Student: The target is a DUF2000 family protein from Providencia huaxiensis.

Target sequence: MIFNPAEHRCAIVVNQDLSNGLVMNAASVIGVSLGNKVNNIVGEDLNSTDNINYPGVIYVPLPILKSPEQYIKEIEVAALKVNEIYVIPFRVC

Starting minibinder: DRLLALAVVFPKNNKEIAKMIVNEVSVYAGSPLIYDGDEDAELKALIEKSDKSEAEKKFLIAWLSQ

Predicted starting complex, target first:
Amino acid sequence: MIFNPAEHRCAIVVNQDLSNGLVMNAASVIGVSLGNKVNNIVGEDLNSTDNINYPGVIYVPLPILKSPEQYIKEIEVAALKVNEIYVIPFRVC
Amino acid sequence: DRLLALAVVFPKNNKEIAKMIVNEVSVYAGSPLIYDGDEDAELKALIEKSDKSEAEKKFLIAWLSQ
């Protein structure tokens, strides 16, 4: 998928029952996938006048939202029916 | 088998997924970028009539105005 900031939005929805440590881990893991799978969601690198390169980061809002697991599953099912929507689920056994 | 998180990348003009997201979620963390765009009246009304906190309503309305 190619991200267009004029045409697209993104969000992460986390399971509301997770501890803060698990939320940070889950959001980080899924954020790595977003940067790898969604073209143009990571901004340009910044090069300083001293020749120091700072890697780009996401340049659009990425809200962290929460809901019960069942609602996240309902969002996933609805999103998968639409070709223009890209989803990245993070599951554990 | 547990679903811990879901990332969703969706078109701004897909009101149905936007409604589903704002109906079913609370805000955990995020600071919206300041954006001076047109509000979607239907999405705004949906958020305003919800039982979310005023801070959550303000955040979601700002996010969906981008």

Tutor: All structures and changes in binding here are computed predictions, not measurements.

Student: The first round makes L6M, V8I, S26H and W63F in the binder. Leu6 lies against target Ile72, Ile75, Glu76 and Pro89, Val8 and Ser26 pair backbones with target Ala11 and Lys66 respectively, and Trp63 touches target Arg9, Ala11, Pro63 and Leu65. What happens?

Tutor: Predicted binding is stronger, and this becomes the running best. Met6 and Ile8 both reach target Val87, and Ile8 also meets Ala11 and Ile85. His26 stays with Lys66, while Phe63 trades target Leu65 for Cys10. Fuller hydrophobic packing may help, but no single mutation can take the credit.

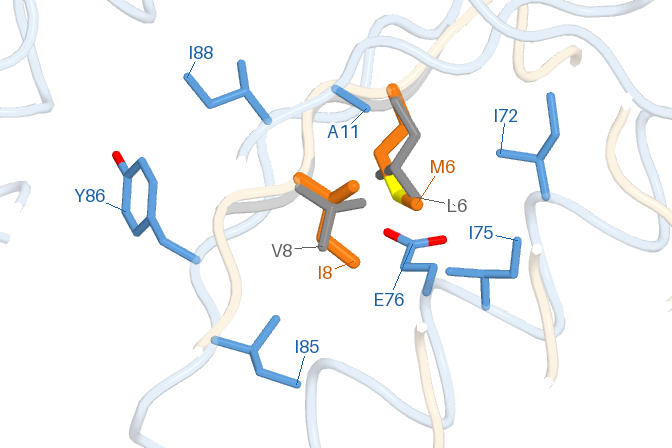
L6M and V8I near target Ala11, Ile72, Ile75 and Ile85, with old side chains gray, new ones orange and target residues blue. These views use one predicted model apiece and draw its polar contacts as dashes; the description keeps to bonds found in a majority of the models.

Student: Building on that, what about A7D, F10D, K12F and F63N? Ala7 pairs with target Ile88, Phe10 touches target Arg9 and Ile85, Lys12 lines the target from Pro5 to Arg9, and Phe63 also meets Arg9.

Tutor: These are predicted to weaken binding greatly. No reliable bound arrangement emerges, so the new contacts are unknown. Putting two aspartates into a strand with largely hydrophobic neighbors is a plausible cost.

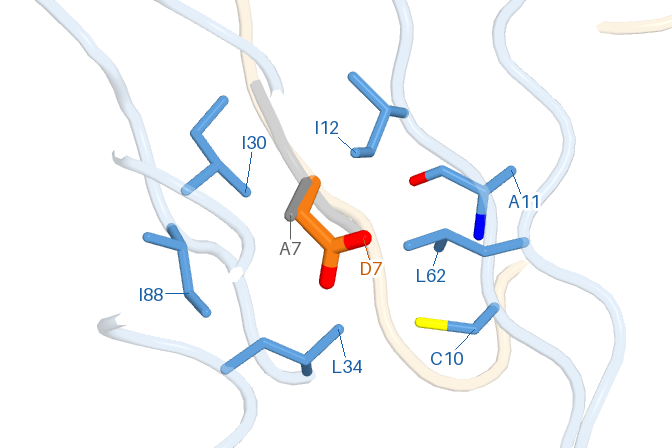
A7D near target Ile12, Ile30, Leu34 and Ile88.

Student: I8V and F63W restore two starting residues. Ile8 currently touches target Ala11, Ile85 and Val87, and Phe63 touches target Arg9, Cys10, Ala11 and Pro63. What is the result?

Tutor: Predicted binding is about the same, so the running best stays. Val8 keeps its contact with Val87, and Trp63 regains target Leu65. This suggests the earlier gain owes more to L6M, S26H or both.

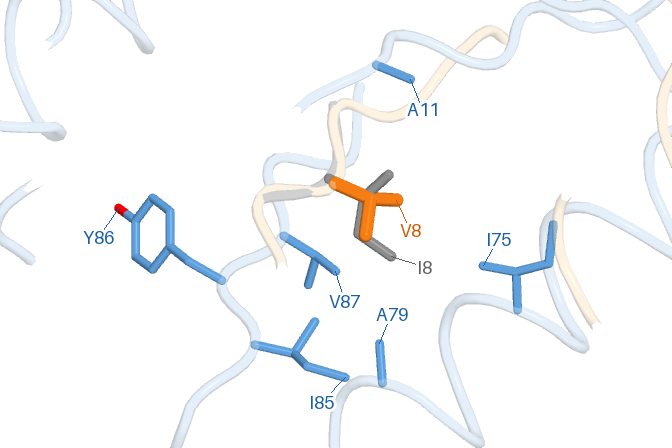
I8V beside target Ala11, Ile85 and Val87.

Student: Next come L3Y, K12R, I21T and Y28F. Leu3 nestles among target Glu69, Ile72, Lys73, Pro89 and Arg91, and Lys12 hydrogen-bonds to target Pro5. Ile21 grazes target Leu65 and Tyr71, while Tyr28 hydrogen-bonds to target Asn20.

Tutor: Predicted binding is far weaker, and the binder cannot be placed with confidence. Phenylalanine lacks the hydroxyl that presumably bonds to Asn20, and tyrosine may crowd position 3, but the causes cannot be separated.

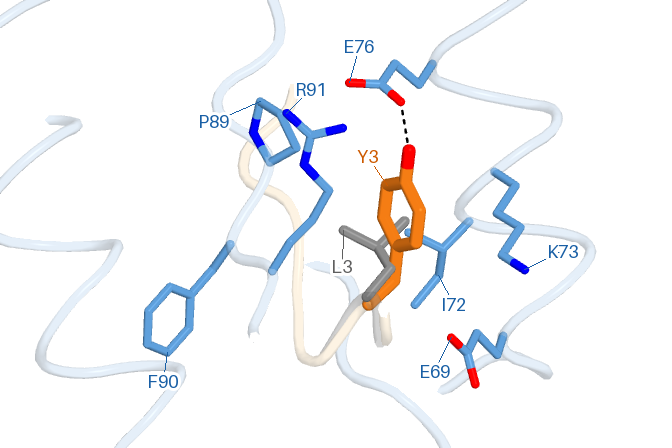
L3Y among target Glu69, Ile72, Lys73 and Pro89.

Student: How about R2Q, V9W, P11Q and S65Y? Arg2 forms a salt bridge with target Glu69, Val9 touches target Met1 and Phe3, Pro11 rests on target Glu84, and Ser65 brushes target Arg9.

Tutor: The set is predicted to diminish binding sharply. Trp9 reaches more of the target, including His8, Val38 and Tyr86, but the salt bridge disappears, Gln11 hardly meets Glu84, and binder Leu3 loses Glu69. Those losses may outweigh the added surface.

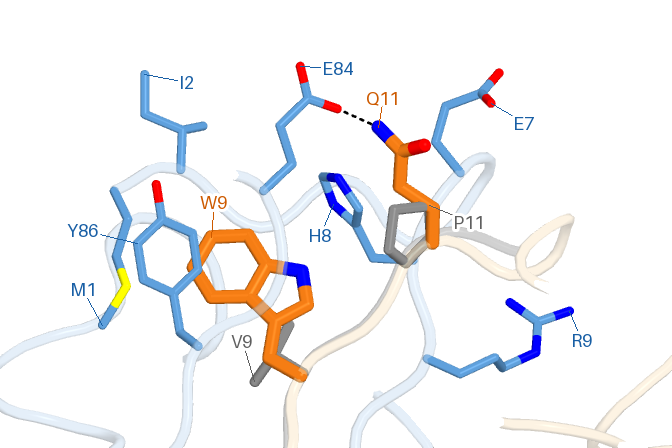
V9W and P11Q near target Met1, His8, Glu84 and Tyr86.

Student: And L3M with L33V? Leu3 occupies its niche by target Ile72 and Pro89, and Leu33, in a loop, touches target Pro61.

Tutor: Predicted binding is essentially unchanged, and neither mutation is kept. Both residues retain their partners, with Met3 adding a backbone hydrogen bond to target Asn15. These sites seem to tolerate modest hydrophobic swaps.

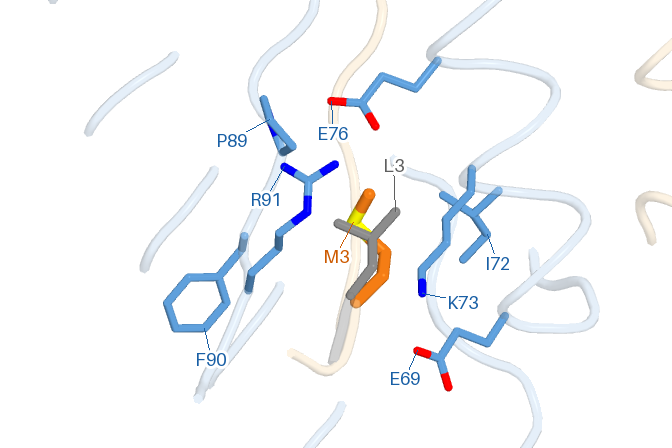
L3M among target Glu69, Ile72, Pro89 and Arg91.

Student: H26M comes alone. His26, in the binder's second strand, pairs backbones with target Lys66 and lies against it.

Tutor: It is predicted to weaken binding. Met26 keeps the same interactions with Lys66, so the contacts do not explain the preference for histidine.

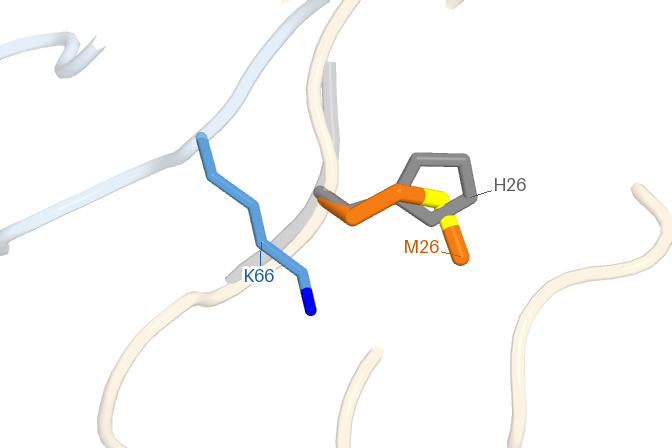
H26M beside target Lys66.

Student: Then come F10S, P11S, F59Y and L64K. At the end of the first strand, Phe10 touches target Arg9 and Ile85, and Pro11 meets target Glu84. In the third helix, Phe59 rests on target Pro63 and the Leu64 backbone bonds to Arg9.

Tutor: Predicted binding is far weaker, with no dependable model of the complex. Two small serines may strip packing from the strand and loosen it, though the helix mutations could also matter.

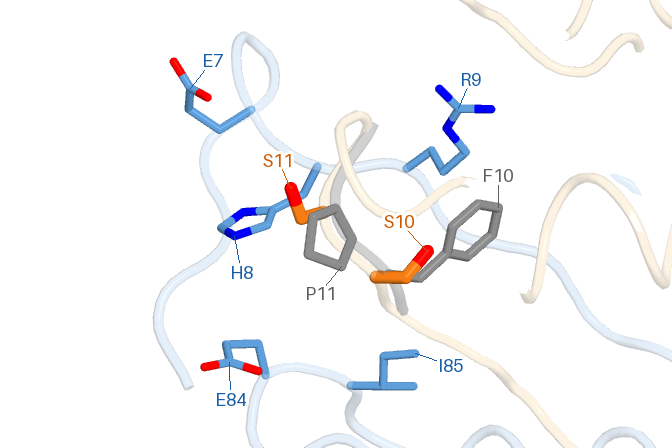
F10S and P11S near target Arg9, Glu84 and Ile85.

Student: What about V25I with H26E? Val25 touches target Leu65, Ser67 and Tyr71, next to where His26 meets Lys66.

Tutor: Predicted binding is weaker. Ile25 gains target Val13 and Ile75 but loses Tyr71, and Glu26 forms no salt bridge with Lys66 despite its opposite charge. Losing histidine may be the cost again, though Ile25 could contribute.

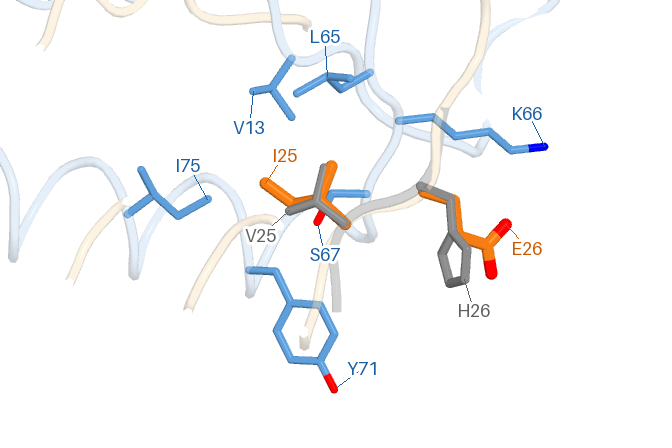
V25I and H26E near target Val13, Leu65, Lys66 and Ile75.

Student: The next round makes D1N, E24I, V27Y and S65D. Glu24 rests on target Tyr71. The others only skim the target, Asp1 near Glu69, Val27 near Leu65 and Ser65 near Arg9.

Tutor: Binding is predicted to be much weaker. Ile24 reaches target Val13, Leu65 and Ser67, while binder Val25 loses the latter two. Tyr27 meets target Pro68 and Tyr71, Asn1 stays peripheral, and Asp65 has no stable partner. The new side chains may disturb the existing fit.

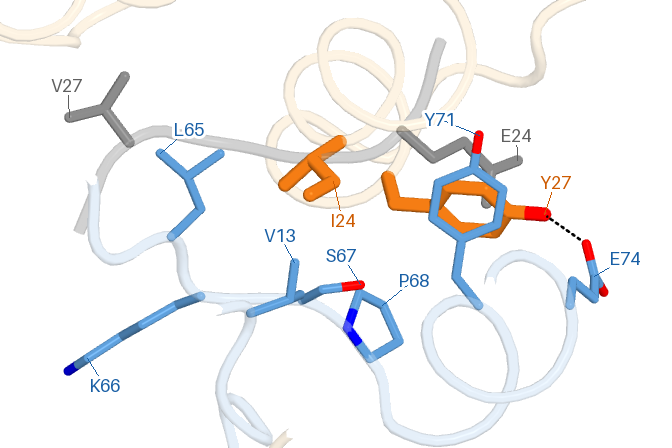
E24I and V27Y near target Leu65, Ser67, Pro68 and Tyr71.

Student: What does E24Y do alone? Glu24 sits in the binder's first helix, against target Tyr71.

Tutor: It is predicted to boost binding and joins the running best. Tyr24 touches target Tyr71, Glu74 and Ile75, hydrogen-bonds to Glu74, and makes a backbone hydrogen bond to Ser67, although binder Met20 loses Tyr71. Tyrosine probably suits this mixed surface because its ring covers nonpolar atoms while its hydroxyl offers Glu74 a partner in place of a like charge.

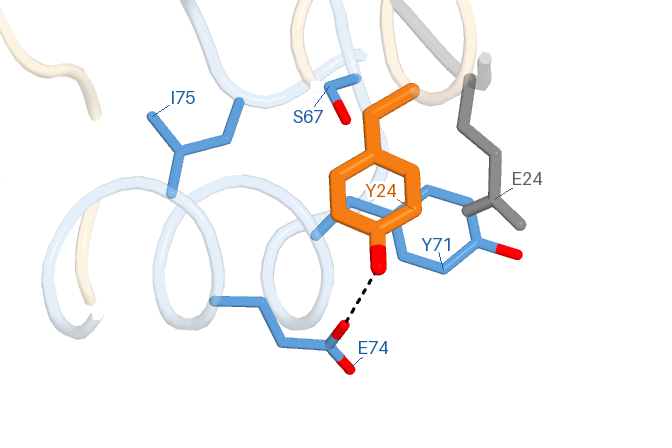
E24Y beside target Ser67, Tyr71, Glu74 and Ile75.

Student: And D1H? Asp1, at the binder's tip, only brushes target Glu69, Lys73, Val92 and Cys93.

Tutor: This mutation is predicted to diminish binding. His1 settles against target Arg91 and Cys93, so lost contact is not the explanation. Removing a negative charge near Lys73 and Arg91 might be.

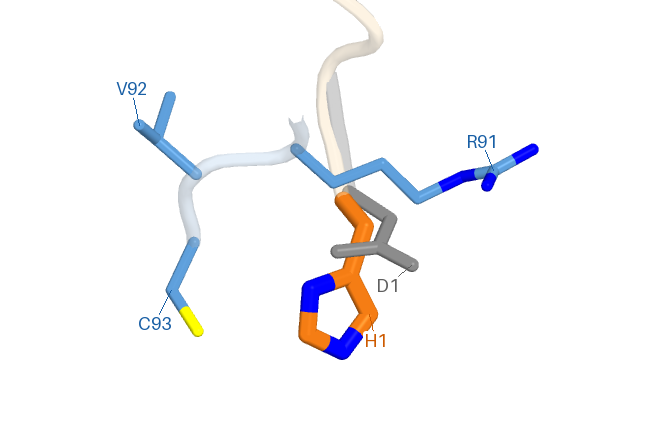
D1H near target Arg91, Val92 and Cys93.

Student: Next are A5D and K12F. Ala5 touches target Val14 and pairs with target Phe90, while Lys12 hydrogen-bonds to target Pro5, Glu7 and Arg9.

Tutor: Predicted binding is weaker. Asp5 lands among target Ile12, Val14, Ala26 and Ile30, where burying a charge is probably costly. Phe12 stays in place but loses the bonds to Pro5 and Arg9, so either mutation could be responsible.

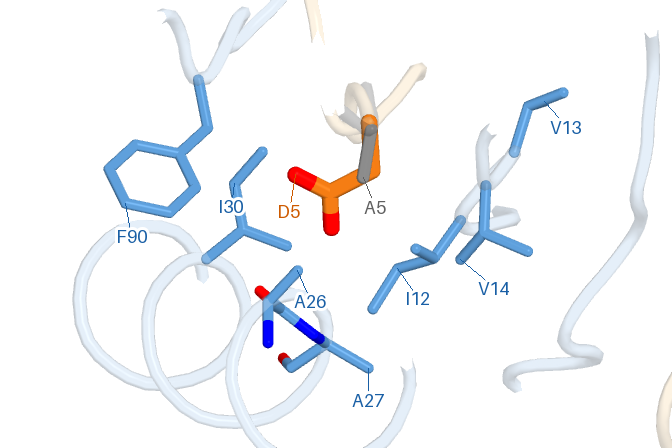
A5D among target Ile12, Val14, Ala26 and Ile30.

Student: What of I8F with M20F? Ile8 meets target Ala11, Ile85 and Val87, and Met20 lies along the target helix at Glu74, Ile75 and Ala78.

Tutor: Together they are predicted to weaken binding greatly. Phe8 exchanges Ile85 and Val87 for target Val13, and Phe20 exchanges Ala78 for target Tyr71. Binder Tyr24 loses Glu74 and Ile75, which suggests the extra rings crowd it out.

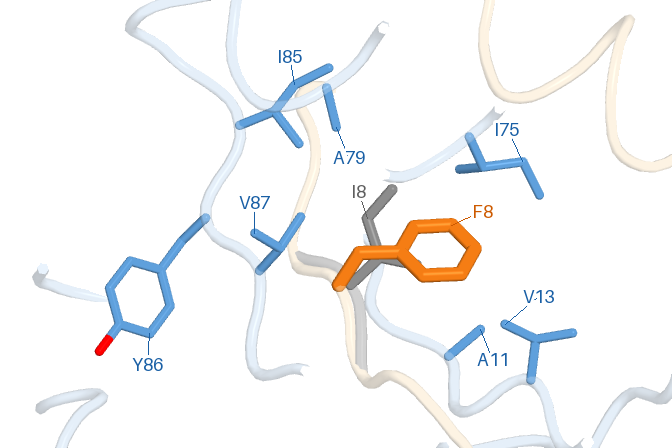
I8F near target Ala11, Val13, Ile85 and Val87.

Student: How do F10M and A29L fare? Phe10 lies against target Arg9 and Ile85, and Ala29 pairs backbones with target Ile64.

Tutor: Predicted binding is weaker. Met10 keeps the same partners and Leu29 adds packing against Ile64, so the contacts offer no clear reason.

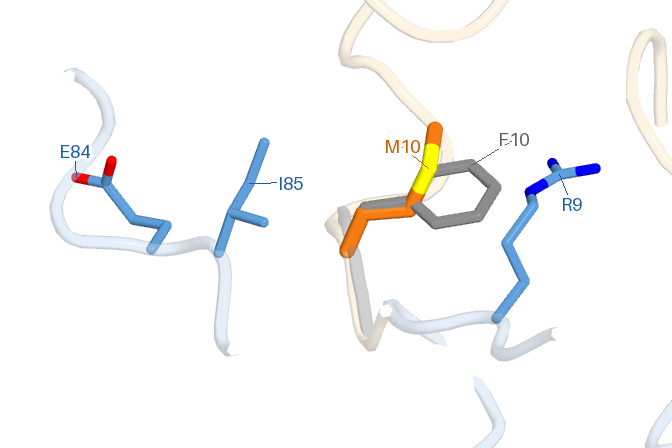
F10M beside target Arg9, Glu84 and Ile85.

Student: Now V9I comes with L43V. Val9 touches target Met1 and Phe3 and pairs with target Tyr86. Leu43, in the second helix, makes no lasting contact with the target.

Tutor: The pair is predicted to diminish binding. Ile9 adds packing against target His8, Cys10, Val38 and Tyr86, while Val43 remains off the interface. The contacts do not account for the loss, though a β-branched valine might unsettle the binder's helix.

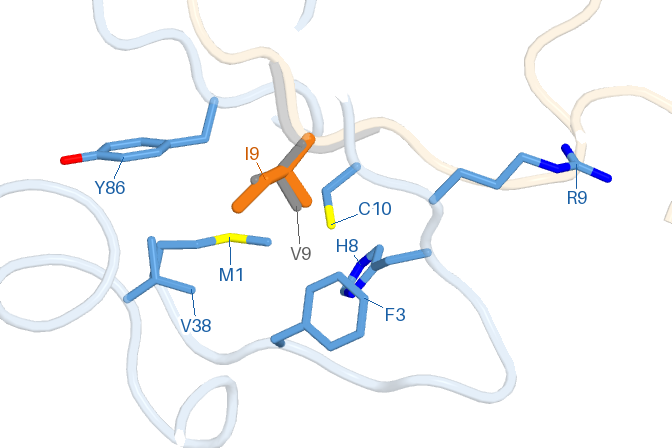
V9I among target Met1, Phe3, Val38 and Tyr86.

Student: And V9I with V25A? Val9 again starts against target Met1 and Phe3, and Val25, in a loop, now touches only target Leu65.

Tutor: This is predicted to strengthen binding, and both mutations enter the running best. Ile9 makes the same broader contacts, while Ala25 just grazes target Leu65, Lys66 and Ser67. Isoleucine may fill its pocket better, or alanine may ease the fit beside binder Tyr24, but neither is tested alone.

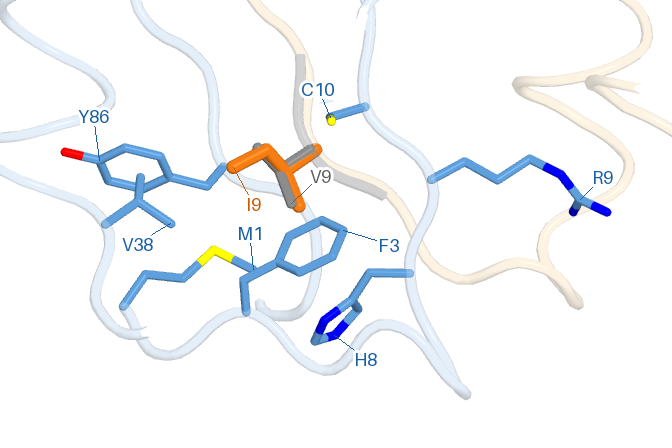
V9I near target Phe3, His8, Cys10 and Tyr86.

Student: What about I8L, F10I, I34T and F63L? Ile8 touches target Ile85 and Val87, Phe10 meets target Arg9 and Ile85, and Ile34 skims target Pro61. Phe63 lies against target Arg9, Cys10, Ala11 and Pro63.

Tutor: Predicted binding is far weaker. Leu8 retains only its backbone pairing, Ile10 stops packing against Arg9, and Thr34 has no stable partner. Leu63 touches just Pro61 and Pro63, losing its backbone bond to Arg9. Thinner packing around Arg9 and Val87 is a likely cause.

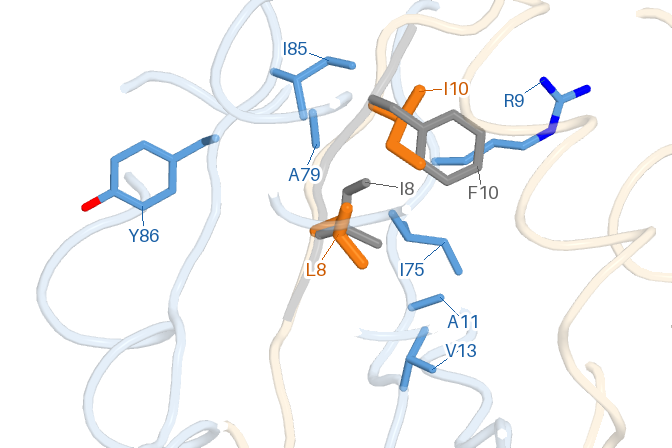
I8L and F10I near target Arg9, Ala11 and Ile85.

Student: Which design is best overall?

Tutor: The one carrying L6M, V8I, V9I, E24Y, V25A, S26H and W63F. Its predicted binding is far stronger than the start's, and its interface is modelled with confidence.

Final sequence: DRLLAMAIIFPKNNKEIAKMIVNYAHVYAGSPLIYDGDEDAELKALIEKSDKSEAEKKFLIAFLSQ

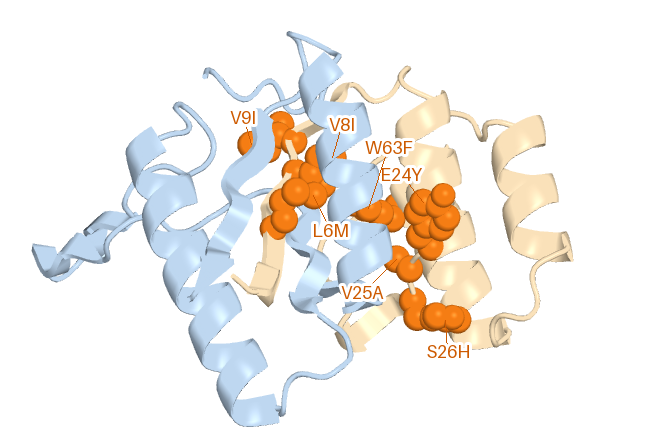
The whole final complex, with the target pale blue, the binder pale orange and side chains that differ from the start as orange spheres.

Student: So what does this target want from a binder?

Tutor: The predictions favor a first strand that pairs backbones with target strands on both sides and is hydrophobic from positions 3 to 10. That means leucine or methionine at 3, alanines at 5 and 7, Met6, valine or isoleucine at 8, Ile9 and Phe10. Binder Arg2 and Lys12 secure its ends at target Glu69 and Pro5.

They also favor Tyr24 against target Glu74 and Ile75, His26 by target Lys66, Tyr28 bonding to target Asn20, and an aromatic residue at 63 near target Arg9. Of these, only positions 24 and 26 are tested singly.

Combined mutations argue against aspartates within the first strand, extra rings at 8 and 20, and replacing Phe10 or Lys12. Touching more of the target does not by itself strengthen predicted binding.